The target was ribosome-binding factor A from Rickettsiales.

Target sequence: MTYQYKKPPTNRQLKVSELIKQEMAMIFAKGEIFLPELEKIPVTVTDVKISADLKISTIFINPLDDKIDKDLIKALNILAPEYRKKISNRINLKFSPQIRFQIDKFIDEKINIEKLFDKVNAN

Starting minibinder: DIFDAAKDYAEQNDYREALRILRDELRELARRGERGSSLYHLLAAVFRYYRMEYRKYLAEMAQ

In silico complex, binder last:
Amino acid sequence: MTYQYKKPPTNRQLKVSELIKQEMAMIFAKGEIFLPELEKIPVTVTDVKISADLKISTIFINPLDDKIDKDLIKALNILAPEYRKKISNRINLKFSPQIRFQIDKFIDEKINIEKLFDKVNAN
Amino acid sequence: DIFDAAKDYAEQNDYREALRILRDELRELARRGERGSSLYHLLAAVFRYYRMEYRKYLAEMAQ
């Protein structure tokens, strides 16, 4: 099955997504004070995709402990309005995008790819 | 699950119930010696957020 190629993002989408990626990475790396409980749960931002209308930004993350992926994603999406406020203040956009979080499926695919190298023609 | 249940209560402005179920789970984890677990920290972060939202909600209703 071939993945259908989406339209490439516009220059504005690329600029906004890169700004959001930089700010989110800084927030997670520095242990932002407004959510001190999360300082003990290391998370890496691996990618940011923004919708064509710039209204929805998806933050892809990789937690160090994959046993908590579901709980982490649910907690972060509950907390998304606080992250939206932080991003809005720093990027100076007229309207900040809604923030949502997802686990980076490419990390999971890397683990599966290593297993697939051992079983590549079985599937 | 507890995050979905708390979110459902908060979406209906029942912040007291959302906070109660989070507090009860935090207490249970503490009793089991799991205060250092990732789950405990996630629940604590969400609890603090909903407590802040509850205060905002009460202030809004007083106007």

Every structure and outcome here was predicted by computer, and none was measured in a laboratory.

The first candidate, Tyr49Trp in the binder's third helix, ranked worse than the starting design and was dropped. Neither version could be placed reliably on the target, so no contact explained why the larger ring fared less well.

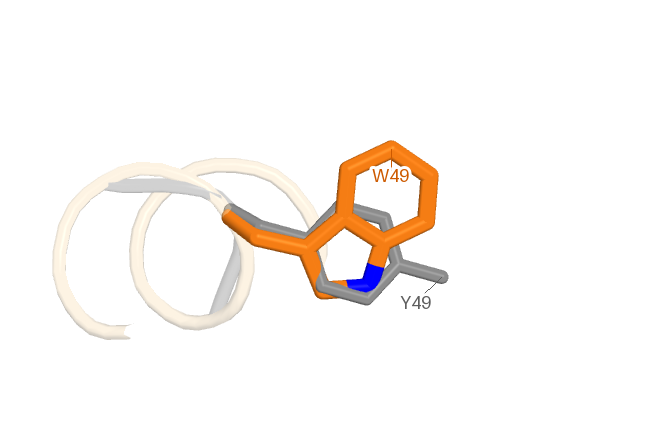
Tyr49Trp, with the old binder laid onto the new pose; old side chains are gray, new ones orange and target residues blue, though none is near enough to appear here. Each close-up shows one of several predicted models, with close polar atoms joined by dashes; only those that persist from model to model count as bonds in the text.

Tyr54Gly, further along the same helix, ranked far better and became the best design so far. The binder now had a credible predicted position on the target, although Gly54 itself made no consistent contact. The bulky tyrosine may have hindered that arrangement, or its removal may have let the binder's helices settle differently.

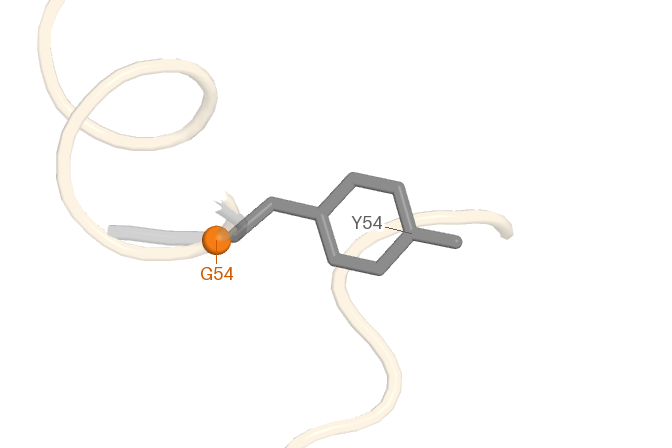
Tyr54Gly, with no target residue close enough to draw.

Ser38Leu, early in the third helix, left the ranking essentially unchanged and was not kept. Serine and leucine both lay against the target's Ile41 and Ile68. Elsewhere, binder Ala45 gained a contact with target Leu35, while binder His41 lost those with target Lys40 and Ile41, changes that may have offset each other.

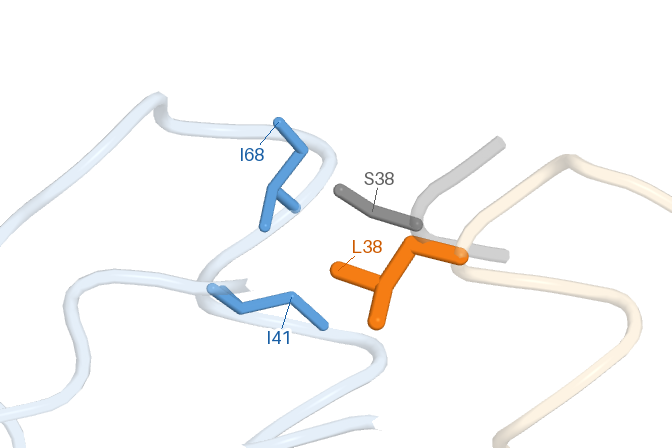
Ser38Leu beside target Ile41 and Ile68.

With Asp4Glu in the first helix, the candidate ranked worse. The aspartate had rested against target Lys74 and formed a salt bridge with it, whereas the glutamate only grazed that lysine. Since the charge was the same, the extra methylene group probably put the carboxylate in a less useful place. Asp4 stayed.

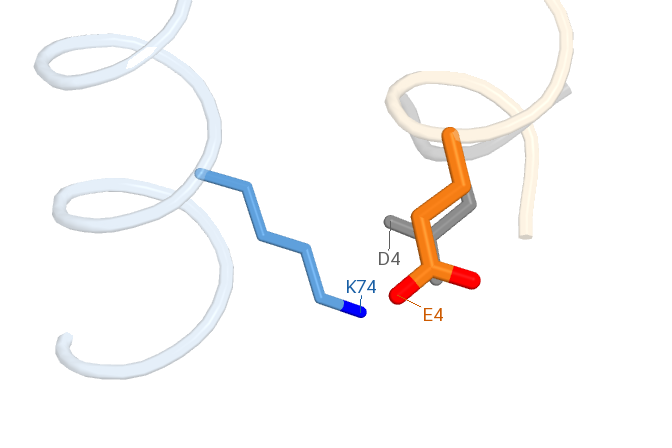
Asp4Glu beside target Lys74.

Leu39Asp, in the third helix, ranked far worse. The leucine had lain against target Asp71, and without it the binder had no dependable placement. The mutation would have set one carboxylate beside another, so charge repulsion plausibly added to the loss of packing.

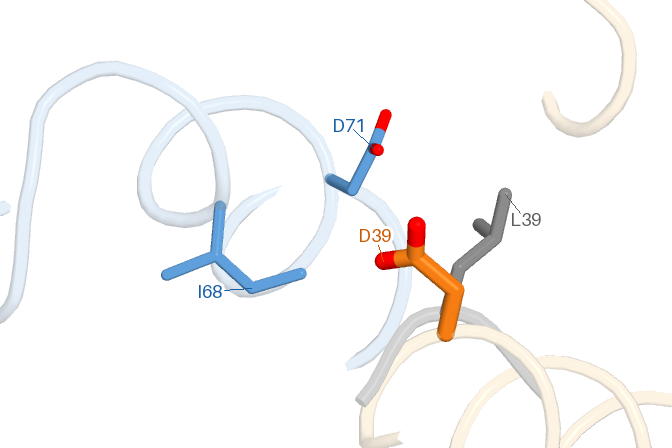
Leu39Asp laid onto the earlier design's pose, with target Ile68 and Asp71.

Asp1Leu, at the binder's amino terminus, also ranked far worse. Although close to the like charge of target Asp71, Asp1 had touched target Lys74 and formed a salt bridge with it. Leucine could form no such pair, and the predicted docking became uncertain. The attraction to the lysine apparently mattered more than the nearby repulsion.

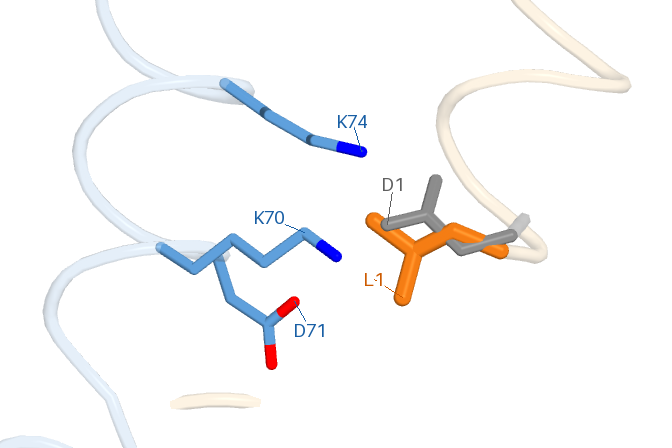
Asp1Leu laid onto the earlier design's pose, with target Lys70, Asp71 and Lys74.

The neighboring mutation Ile2Thr ranked better and joined Tyr54Gly in the best design so far. Neither residue at position 2 touched the target consistently, so contacts did not account for the gain. A small polar side chain may simply have suited the beginning of the first helix.

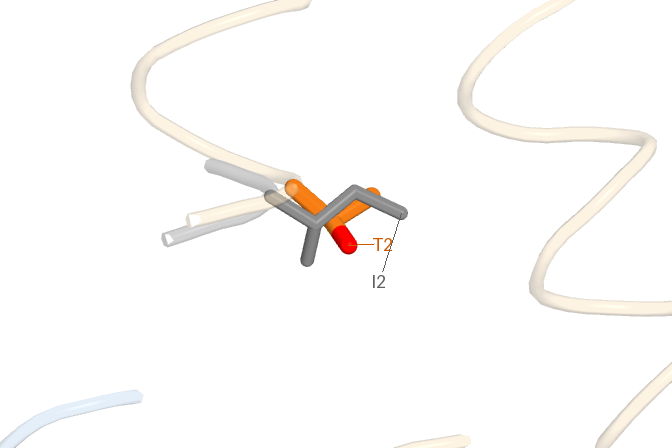
Ile2Thr, with no target residue near enough to show.

The candidate carrying Val46Trp ranked far worse. In the middle of the third helix, the valine had fitted against target Ala75 and Ile78, while the tryptophan variant found no convincing position. Both side chains are hydrophobic, which pointed to size as the problem: an indole ring probably could not fit where the two helices met.

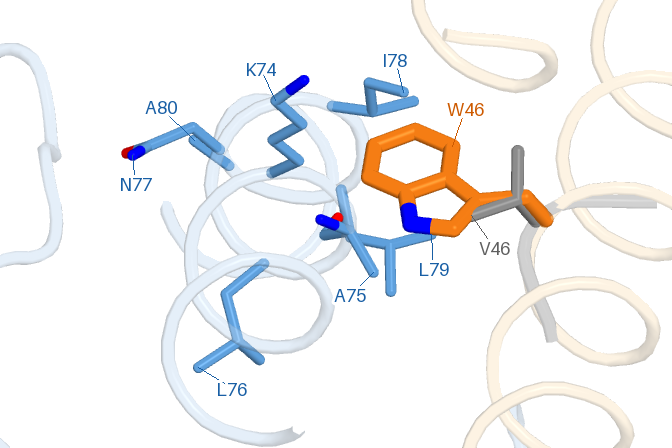
Val46Trp laid onto the earlier design's pose, with target residues Lys74 through Ala80.

Ser38Leu was tried again, now alongside Thr2, and ranked about level with the best design so far. The serine had touched only target Ile68, and the leucine reached target Ile41 as well. Binder His41 gained a hydrogen bond to target Glu37, and binder Leu42 and Ala45 met target Leu35 and Phe34, respectively. In exchange, binder His41, Leu42 and Ala44 lost their respective contacts with target Lys40, Ile41 and Glu37. The interface seemed rearranged to no net benefit, and Ser38 was retained.

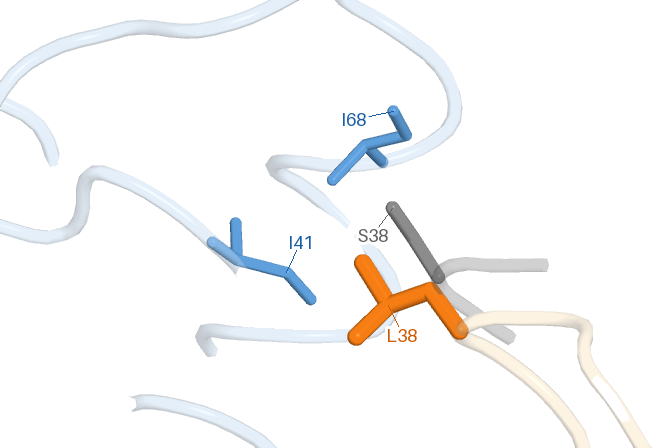
Ser38Leu in the Thr2 background, with target Ile41 and Ile68.

Leu58Glu, toward the end of the third helix, ranked better and was carried forward. The contacts offered no explanation, as neither side chain engaged the target steadily. If the position faced solvent, a charged, helix-compatible glutamate could have suited it better than a hydrophobic leucine.

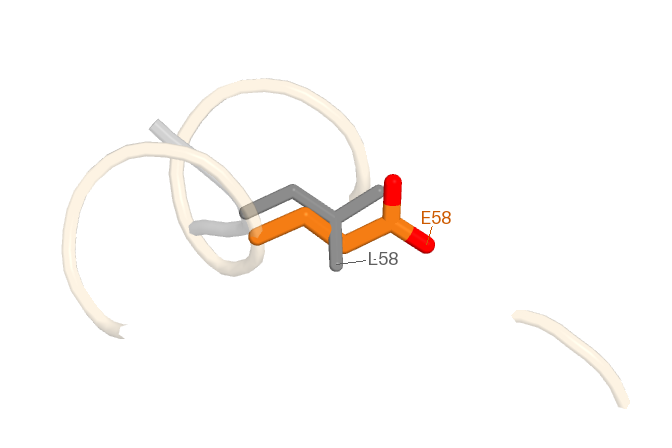
Leu58Glu, with no target residue within drawing distance.

His41Glu ranked far worse than this new best design. From the third helix, the histidine had leaned on target Lys40 and Ile41, but the glutamate held no lasting contact. The binder shifted, and its Ala44, Ala45 and Arg48 lost their packing against target Glu37, Leu38 and Leu35, respectively. An acid might have seemed a natural partner for Lys40, yet the ring's packing was apparently worth more, and target Glu37 may have repelled the new charge.

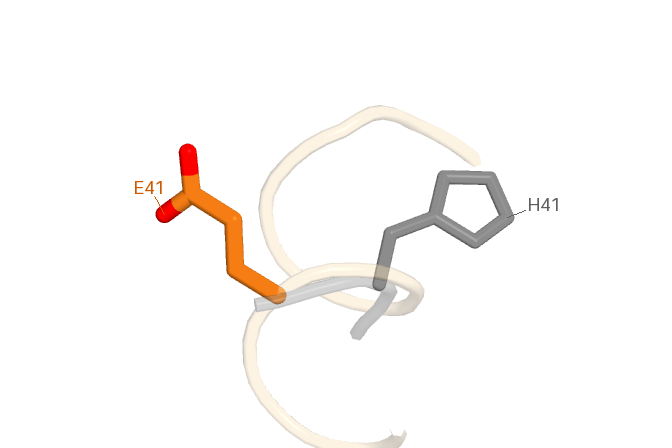
His41Glu, with the old binder laid onto the new pose and no target residue close enough to draw.

Two helical turns along, Arg48Tyr likewise ranked far worse. The arginine had done two jobs, lying against target Leu35 and Pro36 while forming a salt bridge with target Glu37. With tyrosine, the complex could no longer be modelled with confidence. The ring offered nonpolar surface, but presumably could not replace a flexible chain with a positive tip.

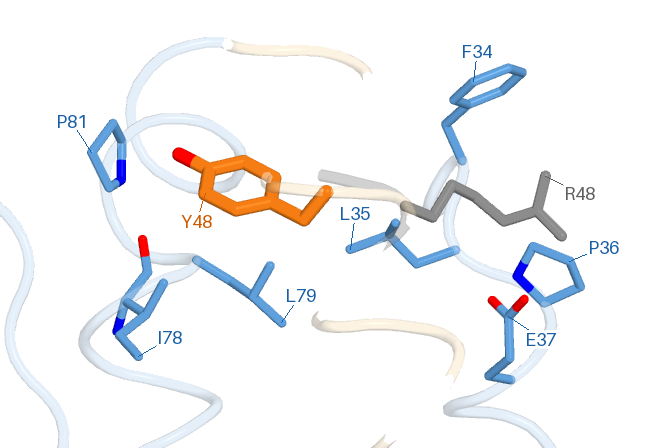
Arg48Tyr laid onto the earlier design's pose, with target Phe34 through Glu37, Ile78, Leu79 and Pro81.

Leu42Gln, also in the third helix, produced a candidate that ranked far worse. The leucine had nestled among target Ile41, Asp71, Leu72 and Ala75, bridging a loop and a helix, and the glutamine variant had no well-defined docking. Although similar in size, glutamine would have brought an amide into a largely nonpolar site, probably without enough hydrogen-bond partners to repay the loss of water.

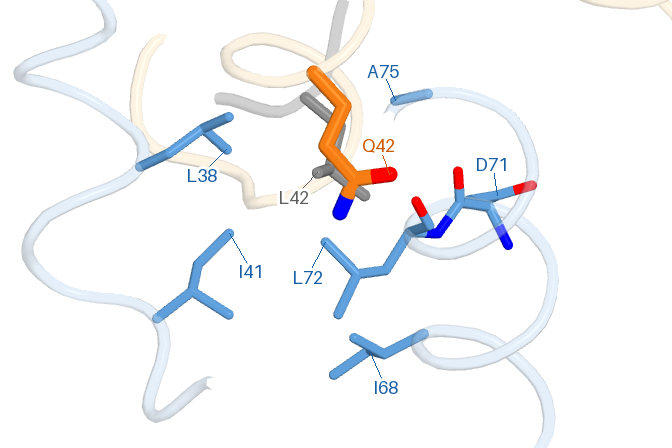
Leu42Gln among target Leu38, Ile41, Ile68, Asp71, Leu72 and Ala75.

Arg48His ranked far worse as well. Histidine preserved the contact with target Leu35 but lost both the one with Pro36 and the salt bridge to Glu37, and binder Ala44 also parted from that glutamate. Like tyrosine, the short and mostly neutral histidine lacked arginine's combination of reach and charge, a likely reason for both outcomes.

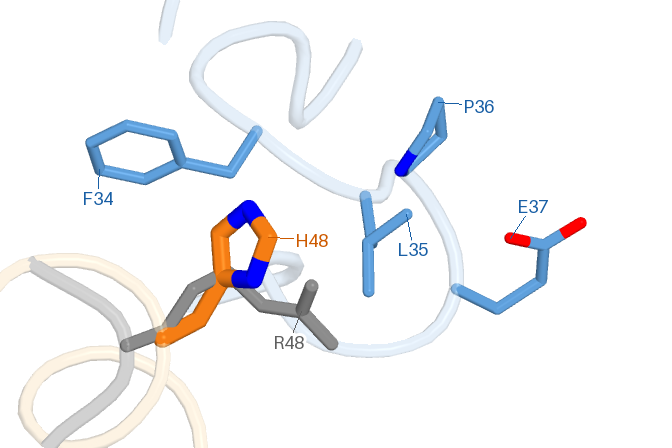
Arg48His beside target Phe34, Leu35, Pro36 and Glu37.

Ala44Lys made no appreciable difference to the ranking and was not adopted. Both side chains at this third-helix position touched target Glu37, but the lysine formed no salt bridge with it, and binder Arg48 lost its contact with target Leu35. Merely placing opposite charges side by side did not appear to be enough.

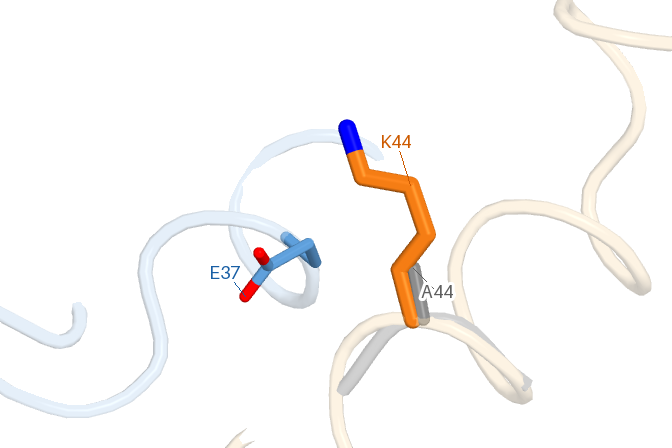
Ala44Lys beside target Glu37.

Phe3Glu, in the first helix, ranked far worse. The phenyl ring had spread across target Asp71, Lys74, Ala75 and Ile78, and its replacement left the binder without a reliable position. Glutamate could in principle have paired with Lys74, but it probably sacrificed broad nonpolar packing and brought a like charge near Asp71.

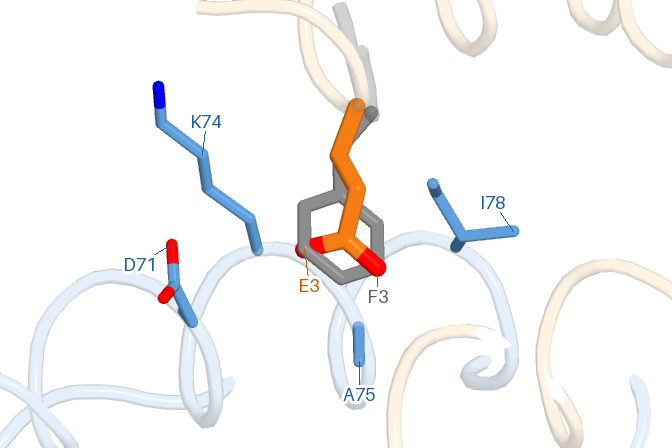
Phe3Glu laid onto the earlier design's pose, with target Asp71, Lys74, Ala75 and Ile78.

The best design overall was Ile2Thr/Tyr54Gly/Leu58Glu, which ranked far better than the start and had a confidently predicted interface.

Final sequence: DTFDAAKDYAEQNDYREALRILRDELRELARRGERGSSLYHLLAAVFRYYRMEGRKYEAEMAQ

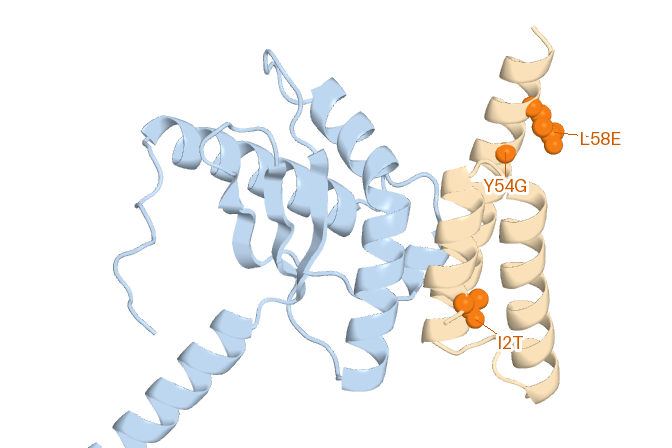
The whole final complex, with the target pale blue, the binder pale orange and the Ile2Thr/Tyr54Gly/Leu58Glu positions as orange spheres.

Taken together, the predictions favored well-fitted hydrophobic side chains along the target helix bearing Asp71, Ala75 and Ile78: on the binder, an aromatic ring at position 3, leucines at 39 and 42, and a compact valine at 46. Binder Tyr49 and Tyr50 extended this patch around target Ile78, although neither was varied in a confidently docked design. Around it, the predictions favored aspartates at binder positions 1 and 4 for target Lys74, histidine at 41 against target Lys40 and Ile41, and arginine at 48 for target Leu35, Pro36 and Glu37. Leucine at 38 and lysine at 44 were tolerated without gain.

The predictions disfavored acids at binder positions 3, 39 and 41, a polar amide at 42, great bulk at 46, a neutral ring at 48, and the removal of Asp1 or lengthening of Asp4. All three gains arose at positions without steady target contact, so the favored binder kept its contacting side chains intact and combined them with threonine at 2, glutamate at 58 and, above all, glycine in place of tyrosine at 54.